Biochemist: The site on this metallo-beta-lactamase domain-containing protein from Pseudothermotoga mixes greasy side chains with arginines and lysines. How does a binder cover the hydrophobic surface while accommodating those charges?

The target sequence: MNIVLVAEASTKLQRAFKIWGLSFLVGVNVLFDAFSSGRILLRNMKRLHIDPSKIEHVVLSHEHWDHVGGLGELLKTNPNIKVYICEGFSQRFEDALKDRFSVEVIRVRDPLRIAPSIHSSGQIEGRYNDRTIFEQCLVVDRGEFVDVLVGCCHPGVIKMVQTVLERFGKPIGLLAGGLHLLDKETSEISRIVDEIERLNVKRIMPCHCTGREAVEIFGKRFQDRLIPARVGIEL

The starting 78-residue minibinder: MDEDKEELVEMILKGLKRLYDDDDDDDEVDELYEEFEEKLEEFEDYAEDEEFMEYLEERVNKLFDENNFFSEYFDEDY

Predicted starting complex, target first:
Amino acid sequence: MNIVLVAEASTKLQRAFKIWGLSFLVGVNVLFDAFSSGRILLRNMKRLHIDPSKIEHVVLSHEHWDHVGGLGELLKTNPNIKVYICEGFSQRFEDALKDRFSVEVIRVRDPLRIAPSIHSSGQIEGRYNDRTIFEQCLVVDRGEFVDVLVGCCHPGVIKMVQTVLERFGKPIGLLAGGLHLLDKETSEISRIVDEIERLNVKRIMPCHCTGREAVEIFGKRFQDRLIPARVGIEL
Amino acid sequence: MDEDKEELVEMILKGLKRLYDDDDDDDEVDELYEEFEEKLEEFEDYAEDEEFMEYLEERVNKLFDENNFFSEYFDEDY
Repeated sequence: MNIVLVAEASTKLQRAFKIWGLSFLVGVNVLFDAFSSGRILLRNMKRLHIDPSKIEHVVLSHEHWDHVGGLGELLKTNPNIKVYICEGFSQRFEDALKDRFSVEVIRVRDPLRIAPSIHSSGQIEGRYNDRTIFEQCLVVDRGEFVDVLVGCCHPGVIKMVQTVLERFGKPIGLLAGGLHLLDKETSEISRIVDEIERLNVKRIMPCHCTGREAVEIFGKRFQDRLIPARVGIEL
Repeated sequence: MDEDKEELVEMILKGLKRLYDDDDDDDEVDELYEEFEEKLEEFEDYAEDEEFMEYLEERVNKLFDENNFFSEYFDEDY
């Protein structure tokens, strides 16, 4: 089952431009996160020969502008999409979406099968600016292992990984996405890298909010097991 | 902040407004995004200019607030 990085932004300048976030397509029908800009998201799909009319499920990792921003444009293009949000998403978000679109919204608390071999982790509690935020990751079942897609890891990347290991009972082949390490001290980054390796994550594609220093430290430890992120990469 | 940097910010704001405006067609978005990608390479040194980045962020936030690009779902801090 193919995983494609459809959109990604990782630099300070991109963030300042409000060109931020990420989006993954799994198979032909499951989108994980919708980036900041729906126009860029759809432009990237066109260039990558992805047909947005075949998307049946959109799974949103957490309630931030750079992960949900493209949803409106996508729903204009494809009104038959089901949207999966953490149970802890605000009612304001759901109300605003349903004011504009006749859309099915599914609130996810516990692990949930989205499509064959594709699951939500269930929601995981984290913190952002002294507030509780809930985040889910996408878990792709490969049989003997799972691949894991993350938005930002606001609960902490170690907590995200440990939760998936606990809930799915399988080792992790690939961890891909934003790890939210861009503001961490070098020693803390090194400790997290050590722990991810101790948890036996085989390959990693850090991007988005991970931070350049963190990507470099992962690269030194993981070497050929680190996949450089690039829009359009197939995993 | 000098006039050249202010003019650059105005050009960026015009591009971003077109990028997020509902009225633009696919061809205009492709051309605009390619220009932004080229500009990103040219502007990497500006990312270290804290005064420029603060001004840029303030102006971009104002543009997005005035045009309601994200606020229809939630505020930006949420």

Structural biologist: It begins with three helices gathered around the target's Phe17, acidic residues facing its Arg43 and Arg47, and an aromatic tail near its Trp65. All structures and outcomes here are computed, with no affinity measurements behind them. Each mutant of the binder is compared with the best design so far, the parent sequence.

Biochemist: What does Val29Phe do, in the second helix?

Structural biologist: Predicted affinity rises. Valine touches only the target's Arg39, whereas phenylalanine also reaches Ile40 and Arg43. The ring probably suits a patch where isoleucine lies among the hydrocarbon stems of arginines. This mutant becomes the parent sequence.

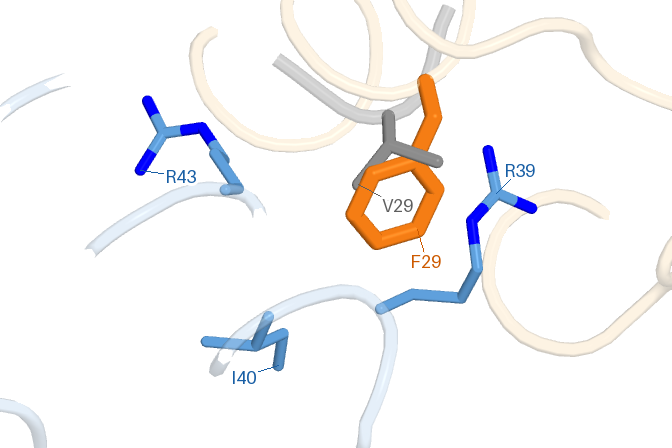
Val29Phe beside Arg39, Ile40 and Arg43, with the old side chain gray, the new one orange and target residues blue. Dashes in these pictures mark polar contacts in a single prediction; the text counts only contacts that most of the models share.

Biochemist: And Tyr20Ala, Asp30Asn, Ala47Glu and Leu56Tyr together?

Structural biologist: The mutant scores far below the parent sequence. Ala20 loses tyrosine's hydrogen bonds to the target backbone at Phe17 and Lys18, and uncharged Asn30 gives up salt bridges to Arg43 and Arg47. Tyr56 leaves the target's Phe17 for Leu13 and Ala16. Glu47 adds hydrogen bonds along the target's Thr11 to Leu13, but the set is dropped.

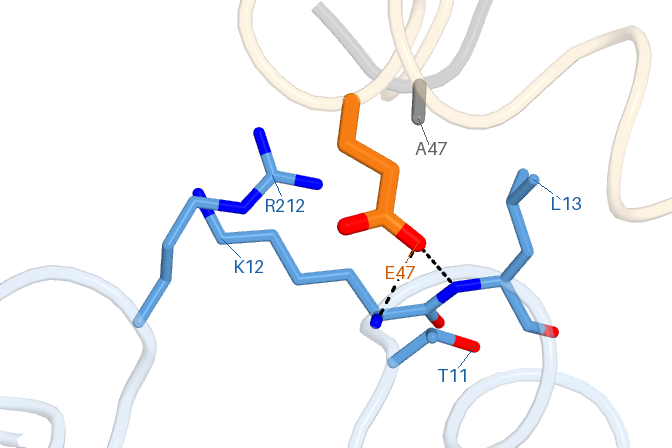
Ala47Glu with the target's Thr11, Lys12, Leu13 and Arg212.

Biochemist: What about Asp23Phe, in the acidic loop?

Structural biologist: Predicted affinity holds steady. Asp23 has no lasting contact, while Phe23 lies against the target's Arg39 and hydrogen-bonds to it through the backbone. The binder's Asp24 and Asp26 lose their bonds to that arginine, so this looks like an even trade.

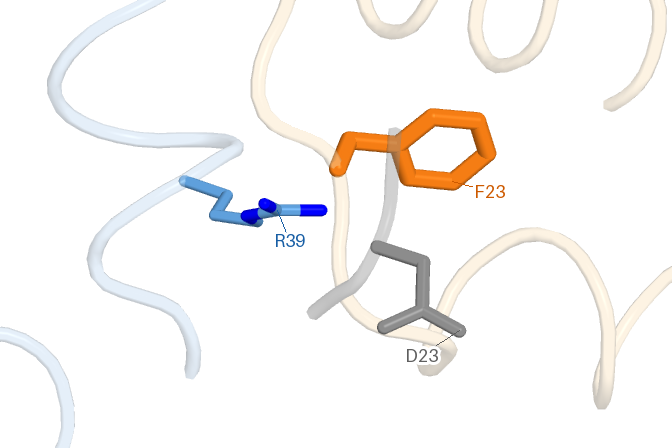
Asp23Phe near the target's Arg39.

Biochemist: Suppose we combine Leu56Trp, Val60Leu, Tyr73Ser and Glu76Asp.

Structural biologist: That mutant is far less likely to bind, by the model, and has no reliable placement. In the parent sequence, Leu56 and Val60 meet the target's Phe17 and Lys18, Tyr73 its Ala96 and Leu97, and Glu76 its Trp65. Larger side chains may crowd the third helix, and serine cannot fill a ring's space, but these effects cannot be separated.

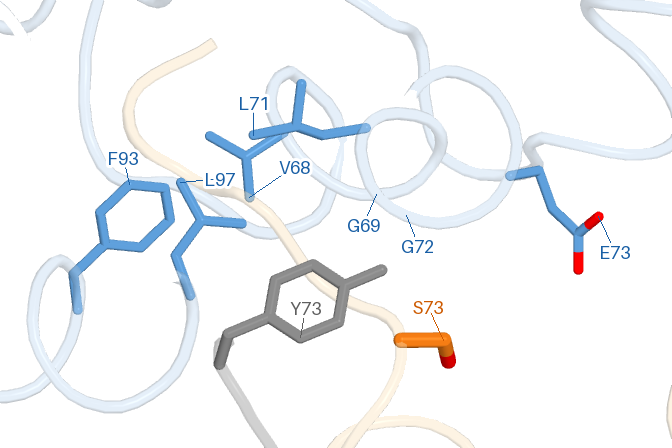
Tyr73Ser, laid onto the earlier design's pose, with target residues including Val68, Gly72, Phe93 and Leu97.

Biochemist: How does Phe74Pro fare, in the tail?

Structural biologist: The predicted effect is neutral. Phenylalanine rests on the target's Trp65 and Val68, while proline only grazes Arg92. The binder's Tyr73 picks up the target's Val68 and Phe93, which may compensate.

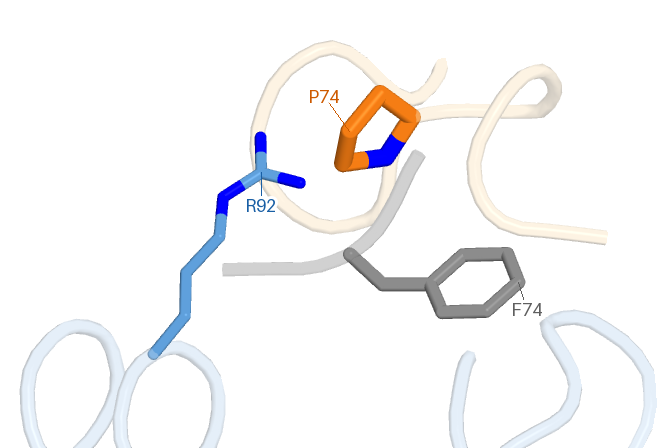
Phe74Pro near the target's Arg92, with the old binder laid onto the new pose.

Biochemist: And shortening a nearby acid, with Glu72Asp?

Structural biologist: It scores level with the parent sequence. The salt bridge to the target's Arg100 gives way to a faint contact with Arg92, suggesting that this ion pair contributes little overall.

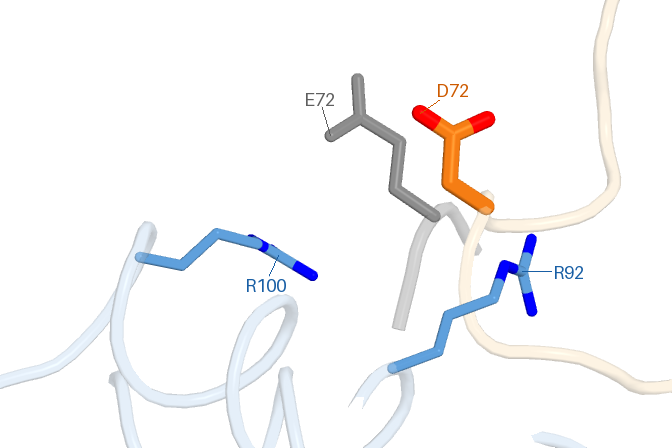
Glu72Asp with the target's Arg92 and Arg100.

Biochemist: What happens with Tyr20Phe, in the first helix?

Structural biologist: Predicted affinity is essentially unchanged. Removing the hydroxyl ends the hydrogen bonds to the target backbone at Phe17 and Lys18, and the ring settles against Ile19. Those bonds appear dispensable, perhaps because water can satisfy the same groups.

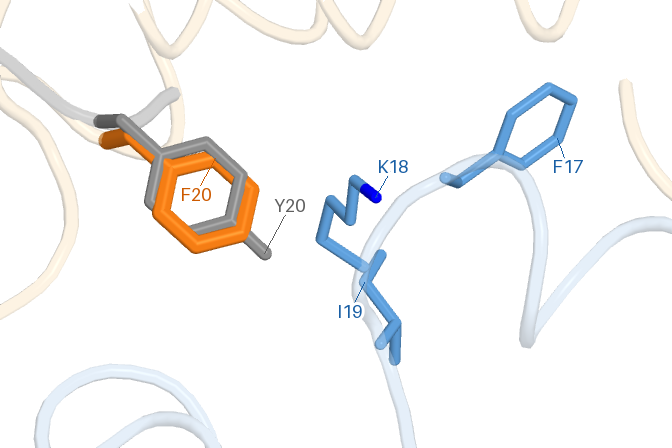
Tyr20Phe beside the target's Phe17, Lys18 and Ile19.

Biochemist: Take Tyr20Trp, Asp22Glu, Glu34Ala and Glu57Pro.

Structural biologist: Predicted affinity falls sharply. Trp20 finds no stable partner, and Ala34 forfeits the salt bridge to the target's Arg47. Glu22 pairs with the target's Lys76 but approaches the like-charged Glu73. Pro57 loses the target's Ala16 and, lacking an amide hydrogen, may disrupt the third helix. Any of these could contribute.

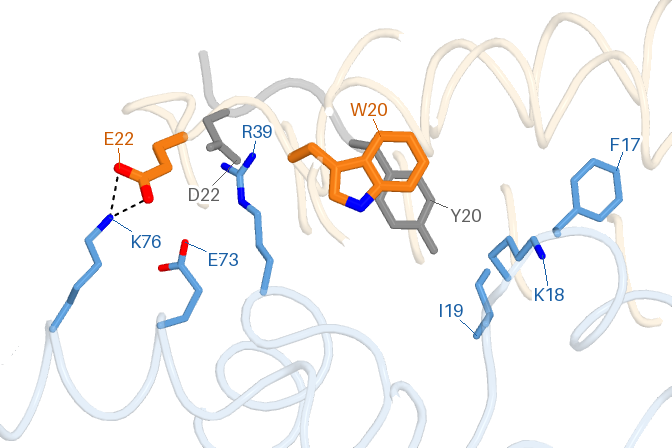
Tyr20Trp and Asp22Glu with the target's Phe17, Lys18, Ile19, Arg39, Glu73 and Lys76.

Biochemist: What of Asp24Glu, Asp30Phe, Glu57Asp and Asn61Met?

Structural biologist: The predicted effect is negative, and the binder shifts. Phe30 covers the target's Arg39, Ile40 and Arg43 but cannot form aspartate's salt bridges. Positions 24, 57 and 61 let go of the target's Arg39, Ala16 and Lys18, respectively. In this company, another ring on the arginine patch does not make up for the losses.

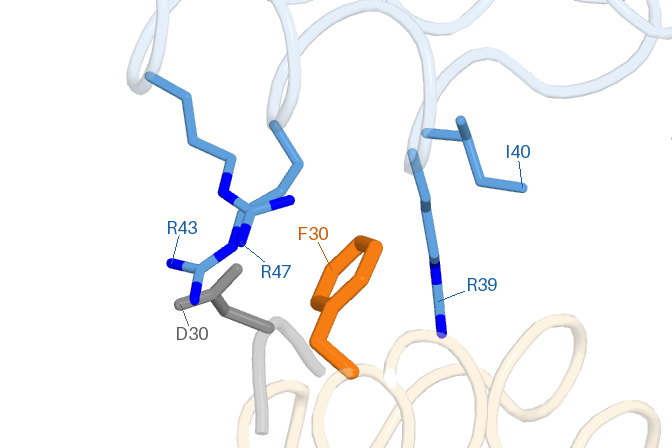
Asp30Phe against the target's Arg39, Ile40, Arg43 and Arg47.

Biochemist: How about Asp26Glu, Glu37Ile, Ala47Leu and Phe64Asp?

Structural biologist: This mutant scores below the parent sequence. Glu26 switches its salt bridge from the target's Arg39 to Lys46, Ile37 loses a marginal touch on Arg43, and Leu47 meets Leu13 just as alanine does. Asp64 gives up phenylalanine's packing on the target's Lys18 without pairing with its charge. That is one plausible cost, since a lysine's stem offers hydrophobic surface.

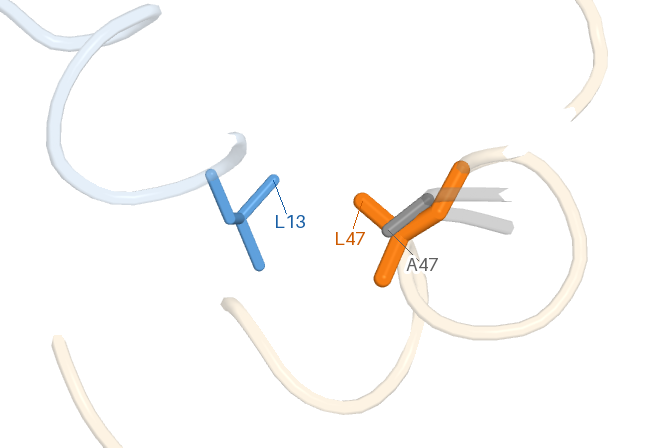
Ala47Leu beside the target's Leu13.

Biochemist: And Tyr20Ala, Leu40Tyr, Phe43Tyr and Phe64Val?

Structural biologist: The model makes it less likely to bind, and the pose moves. Tyr40 sits on the target's Thr11 instead of Phe17, Val64 scarcely reaches Lys18, and Ala20 makes no lasting contact. Position 43 skims the target's Leu13 either way. Poorer packing around the target's Phe17 and Lys18 may be responsible.

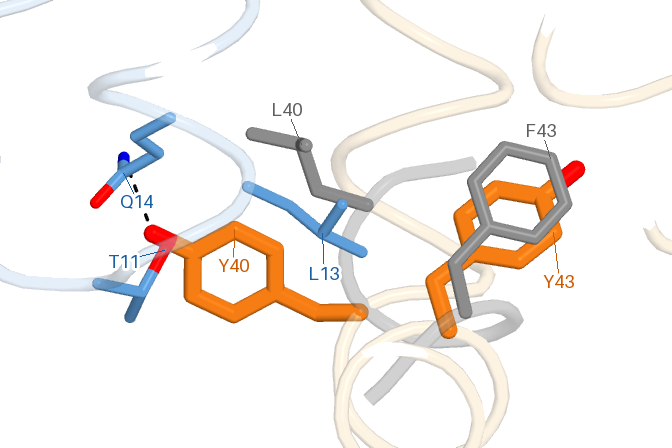
Leu40Tyr and Phe43Tyr with the target's Thr11, Leu13 and Gln14, the old binder laid onto the new pose.

Biochemist: What do Tyr20Asp, Phe36Tyr, Leu40Tyr and Met53Glu give?

Structural biologist: A large fall in predicted affinity, with no trustworthy pose. In the parent sequence, Phe36 and Leu40 enclose the target's Phe17, and Met53 covers Lys12 and Leu13. Every substitution adds polarity, and burying hydroxyls or charges without partners is costly, which could explain the result.

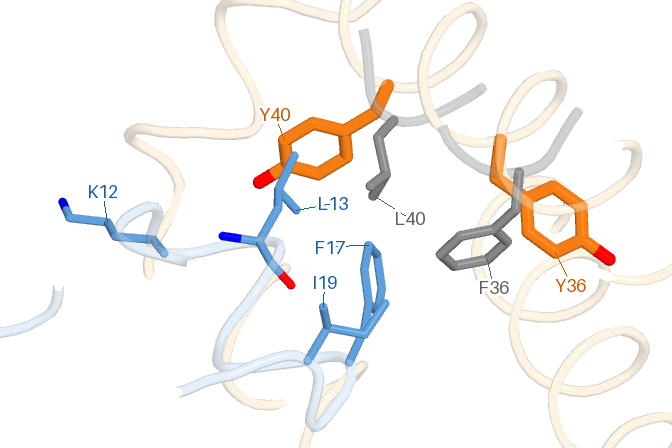
Phe36Tyr and Leu40Tyr, laid onto the earlier design's pose, with the target's Lys12, Leu13, Phe17 and Ile19.

Biochemist: Consider Glu34Asp, Phe70Glu, Phe74Pro and Glu76Pro.

Structural biologist: The mutant scores about the same as the parent sequence. Asp34 keeps the salt bridge to the target's Arg47 and adds Arg43. Positions 70, 74 and 76 all stop packing on the target's Trp65, with the prolines lying near Glu63 instead. The tail seems adaptable, although gains may mask losses.

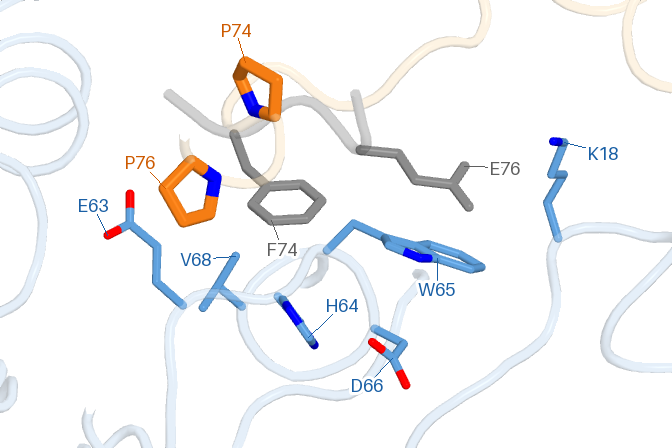
Phe74Pro and Glu76Pro with target residues including Glu63, His64, Trp65 and Val68.

Biochemist: Where do Leu16Gln, Tyr20Leu, Phe43His and Glu57Phe lead?

Structural biologist: Predicted affinity falls. Gln16 replaces leucine's packing on the target's Phe17 with a hydrogen bond to its backbone. Leu20 and Phe57 hold no steady contacts, and His43 remains at the fringe of the target's Leu13. Losing hydrophobic cover on the target's Phe17 is a reasonable suspect, though it is not tested alone.

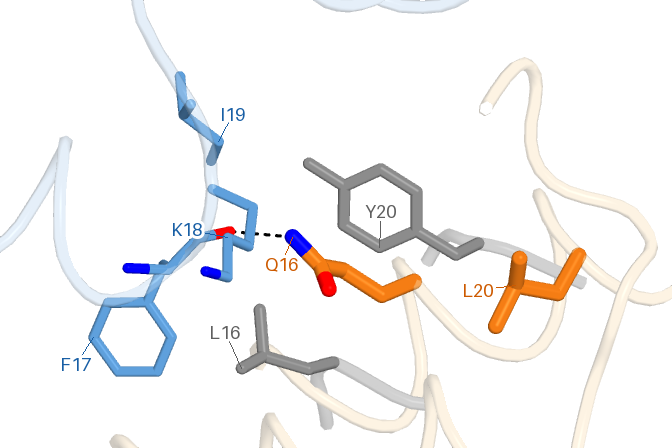
Leu16Gln and Tyr20Leu near the target's Phe17, Lys18 and Ile19.

Biochemist: What about Phe29Ile, Tyr33Arg, Phe36Tyr and Phe43Ile?

Structural biologist: The predicted effect is strongly negative, and the model cannot place the binder with confidence. The second helix loses the rings at 29 and 33 that cover the target's Ile40 and Arg43. Arg33 would also bring positive charge toward the target's arginines, and Tyr36 a hydroxyl toward its Phe17 and Ile19. Repulsion and lost packing may combine.

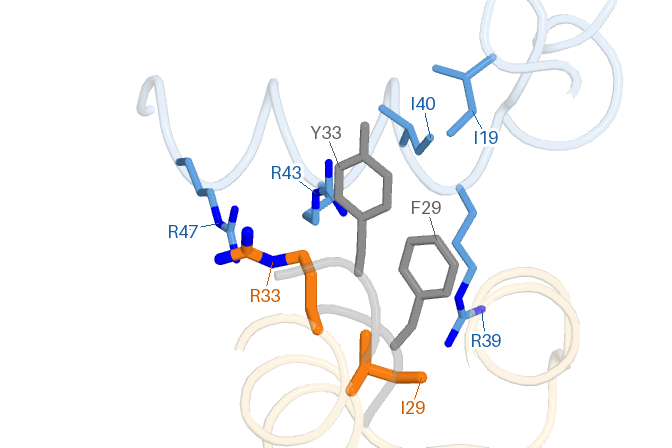
Phe29Ile and Tyr33Arg with the target's Ile19, Arg39, Ile40, Arg43 and Arg47.

Biochemist: And Phe36Pro by itself?

Structural biologist: It is less likely to bind, by the model. Proline loses phenylalanine's contacts with the target's Phe17 and Ile19, and the binder repositions. The cause could be the missing ring or proline's distortion of the second helix.

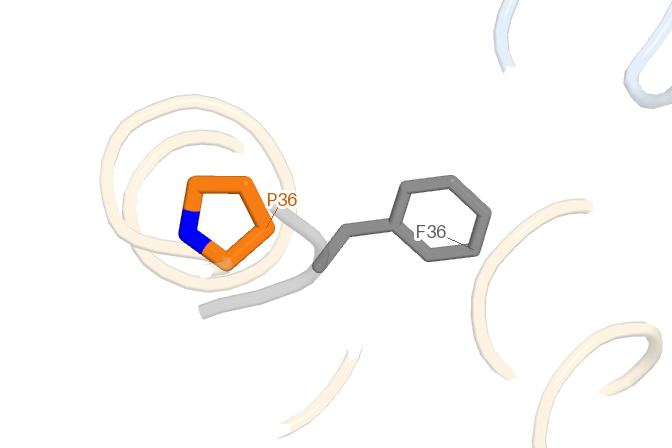
Phe36Pro, with the old binder laid onto the new pose and no target residue close enough to be drawn.

Biochemist: How do Phe36Ile, Phe43Met, Phe74Asn and Glu76Leu compare?

Structural biologist: Predicted affinity stays about level. Ile36 and Asn74 lose their target contacts, Met43 still just brushes the target's Leu13, and Leu76 lies on its Glu63 and Trp65. The binder's Leu16 gains the target's Ile19, perhaps compensating. Since isoleucine also loses the contacts at 36, proline's cost may come largely from backbone distortion, though the accompanying substitutions leave doubt.

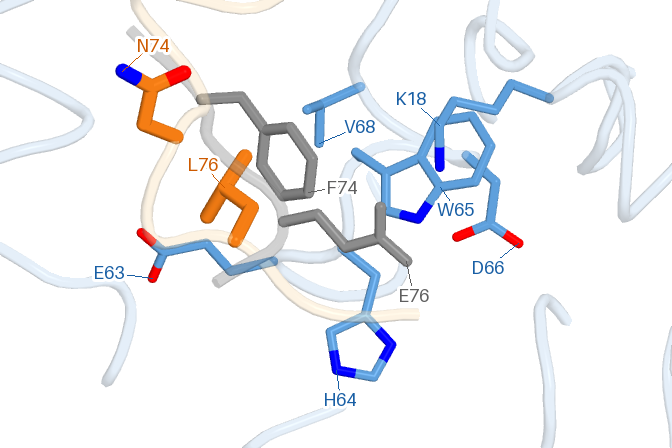
Glu76Leu and Phe74Asn with target residues including Glu63, His64, Trp65 and Val68.

Biochemist: What happens with Ile12Leu, Ser71Glu, Glu72Asp and Glu76Pro?

Structural biologist: The mutant scores above the parent sequence and replaces it. Leu12 keeps isoleucine's contact with the target's Phe17. Where serine has no steady partner, Glu71 joins Asp72 in pairing with the target's Arg100, despite the nearby Glu73. Pro76 releases the target's Trp65, and the binder's Leu40 gains Leu13 and Gln14. Added charge pairing and adjusted packing may both help, but no single substitution can take the credit.

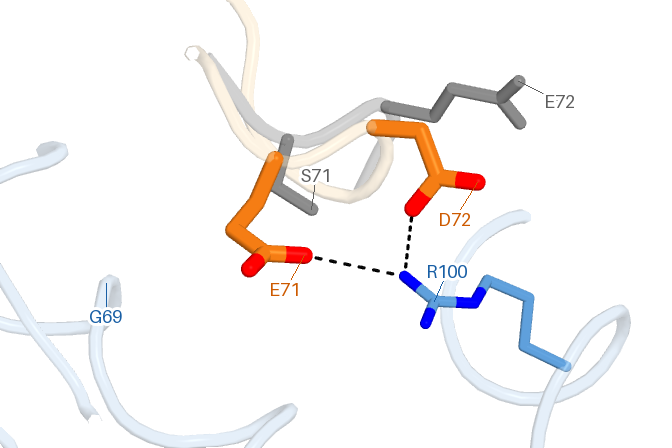
Glu72Asp and Ser71Glu with the target's Gly69 and Arg100.

Biochemist: Which design is best overall?

Structural biologist: That one, carrying Ile12Leu, Val29Phe, Ser71Glu, Glu72Asp and Glu76Pro. Its predicted affinity is far above the starting design's, and its interface is modelled with confidence.

The final sequence: MDEDKEELVEMLLKGLKRLYDDDDDDDEFDELYEEFEEKLEEFEDYAEDEEFMEYLEERVNKLFDENNFFEDYFDPDY

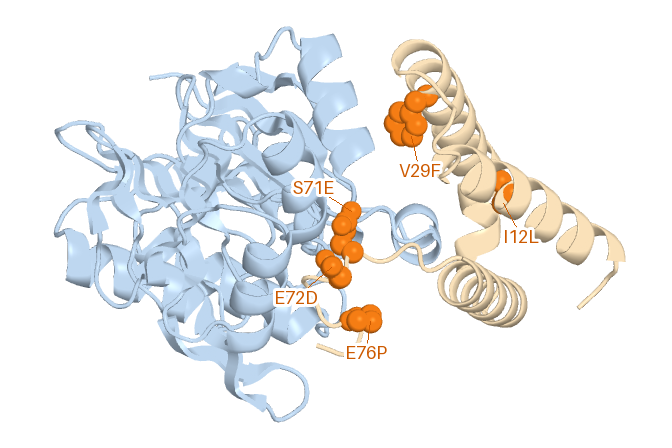
The final complex, with the target pale blue, the binder pale orange and side chains that differ from the start as orange spheres.

Biochemist: So what does this target want from a binder?

Structural biologist: The predictions favor hydrophobic side chains around the target's Phe17, supplied by binder positions 12, 16, 36, 40, 56 and 60, with Phe64 along the target's Lys18. They favor binder rings at 29 and 33 over the target's Ile40 and Arg43, and Phe29 is the only gain traced to a single substitution. Binder acids at 30 and 34 suit the target's Arg43 and Arg47, as those at 71 and 72 suit its Arg100. The binder's Tyr73 fits against the target's Val68, Phe93 and Leu97, while positions 23, 74 and 76 tolerate change and Tyr20 can spare its hydroxyl.

The predictions disfavor proline within the binder's helices, most directly at 36. On the less certain evidence of combined substitutions, they also disfavor polar groups around the target's Phe17, extra bulk at binder positions 56 and 60, and lost acids or added positive charge opposite the target's arginines.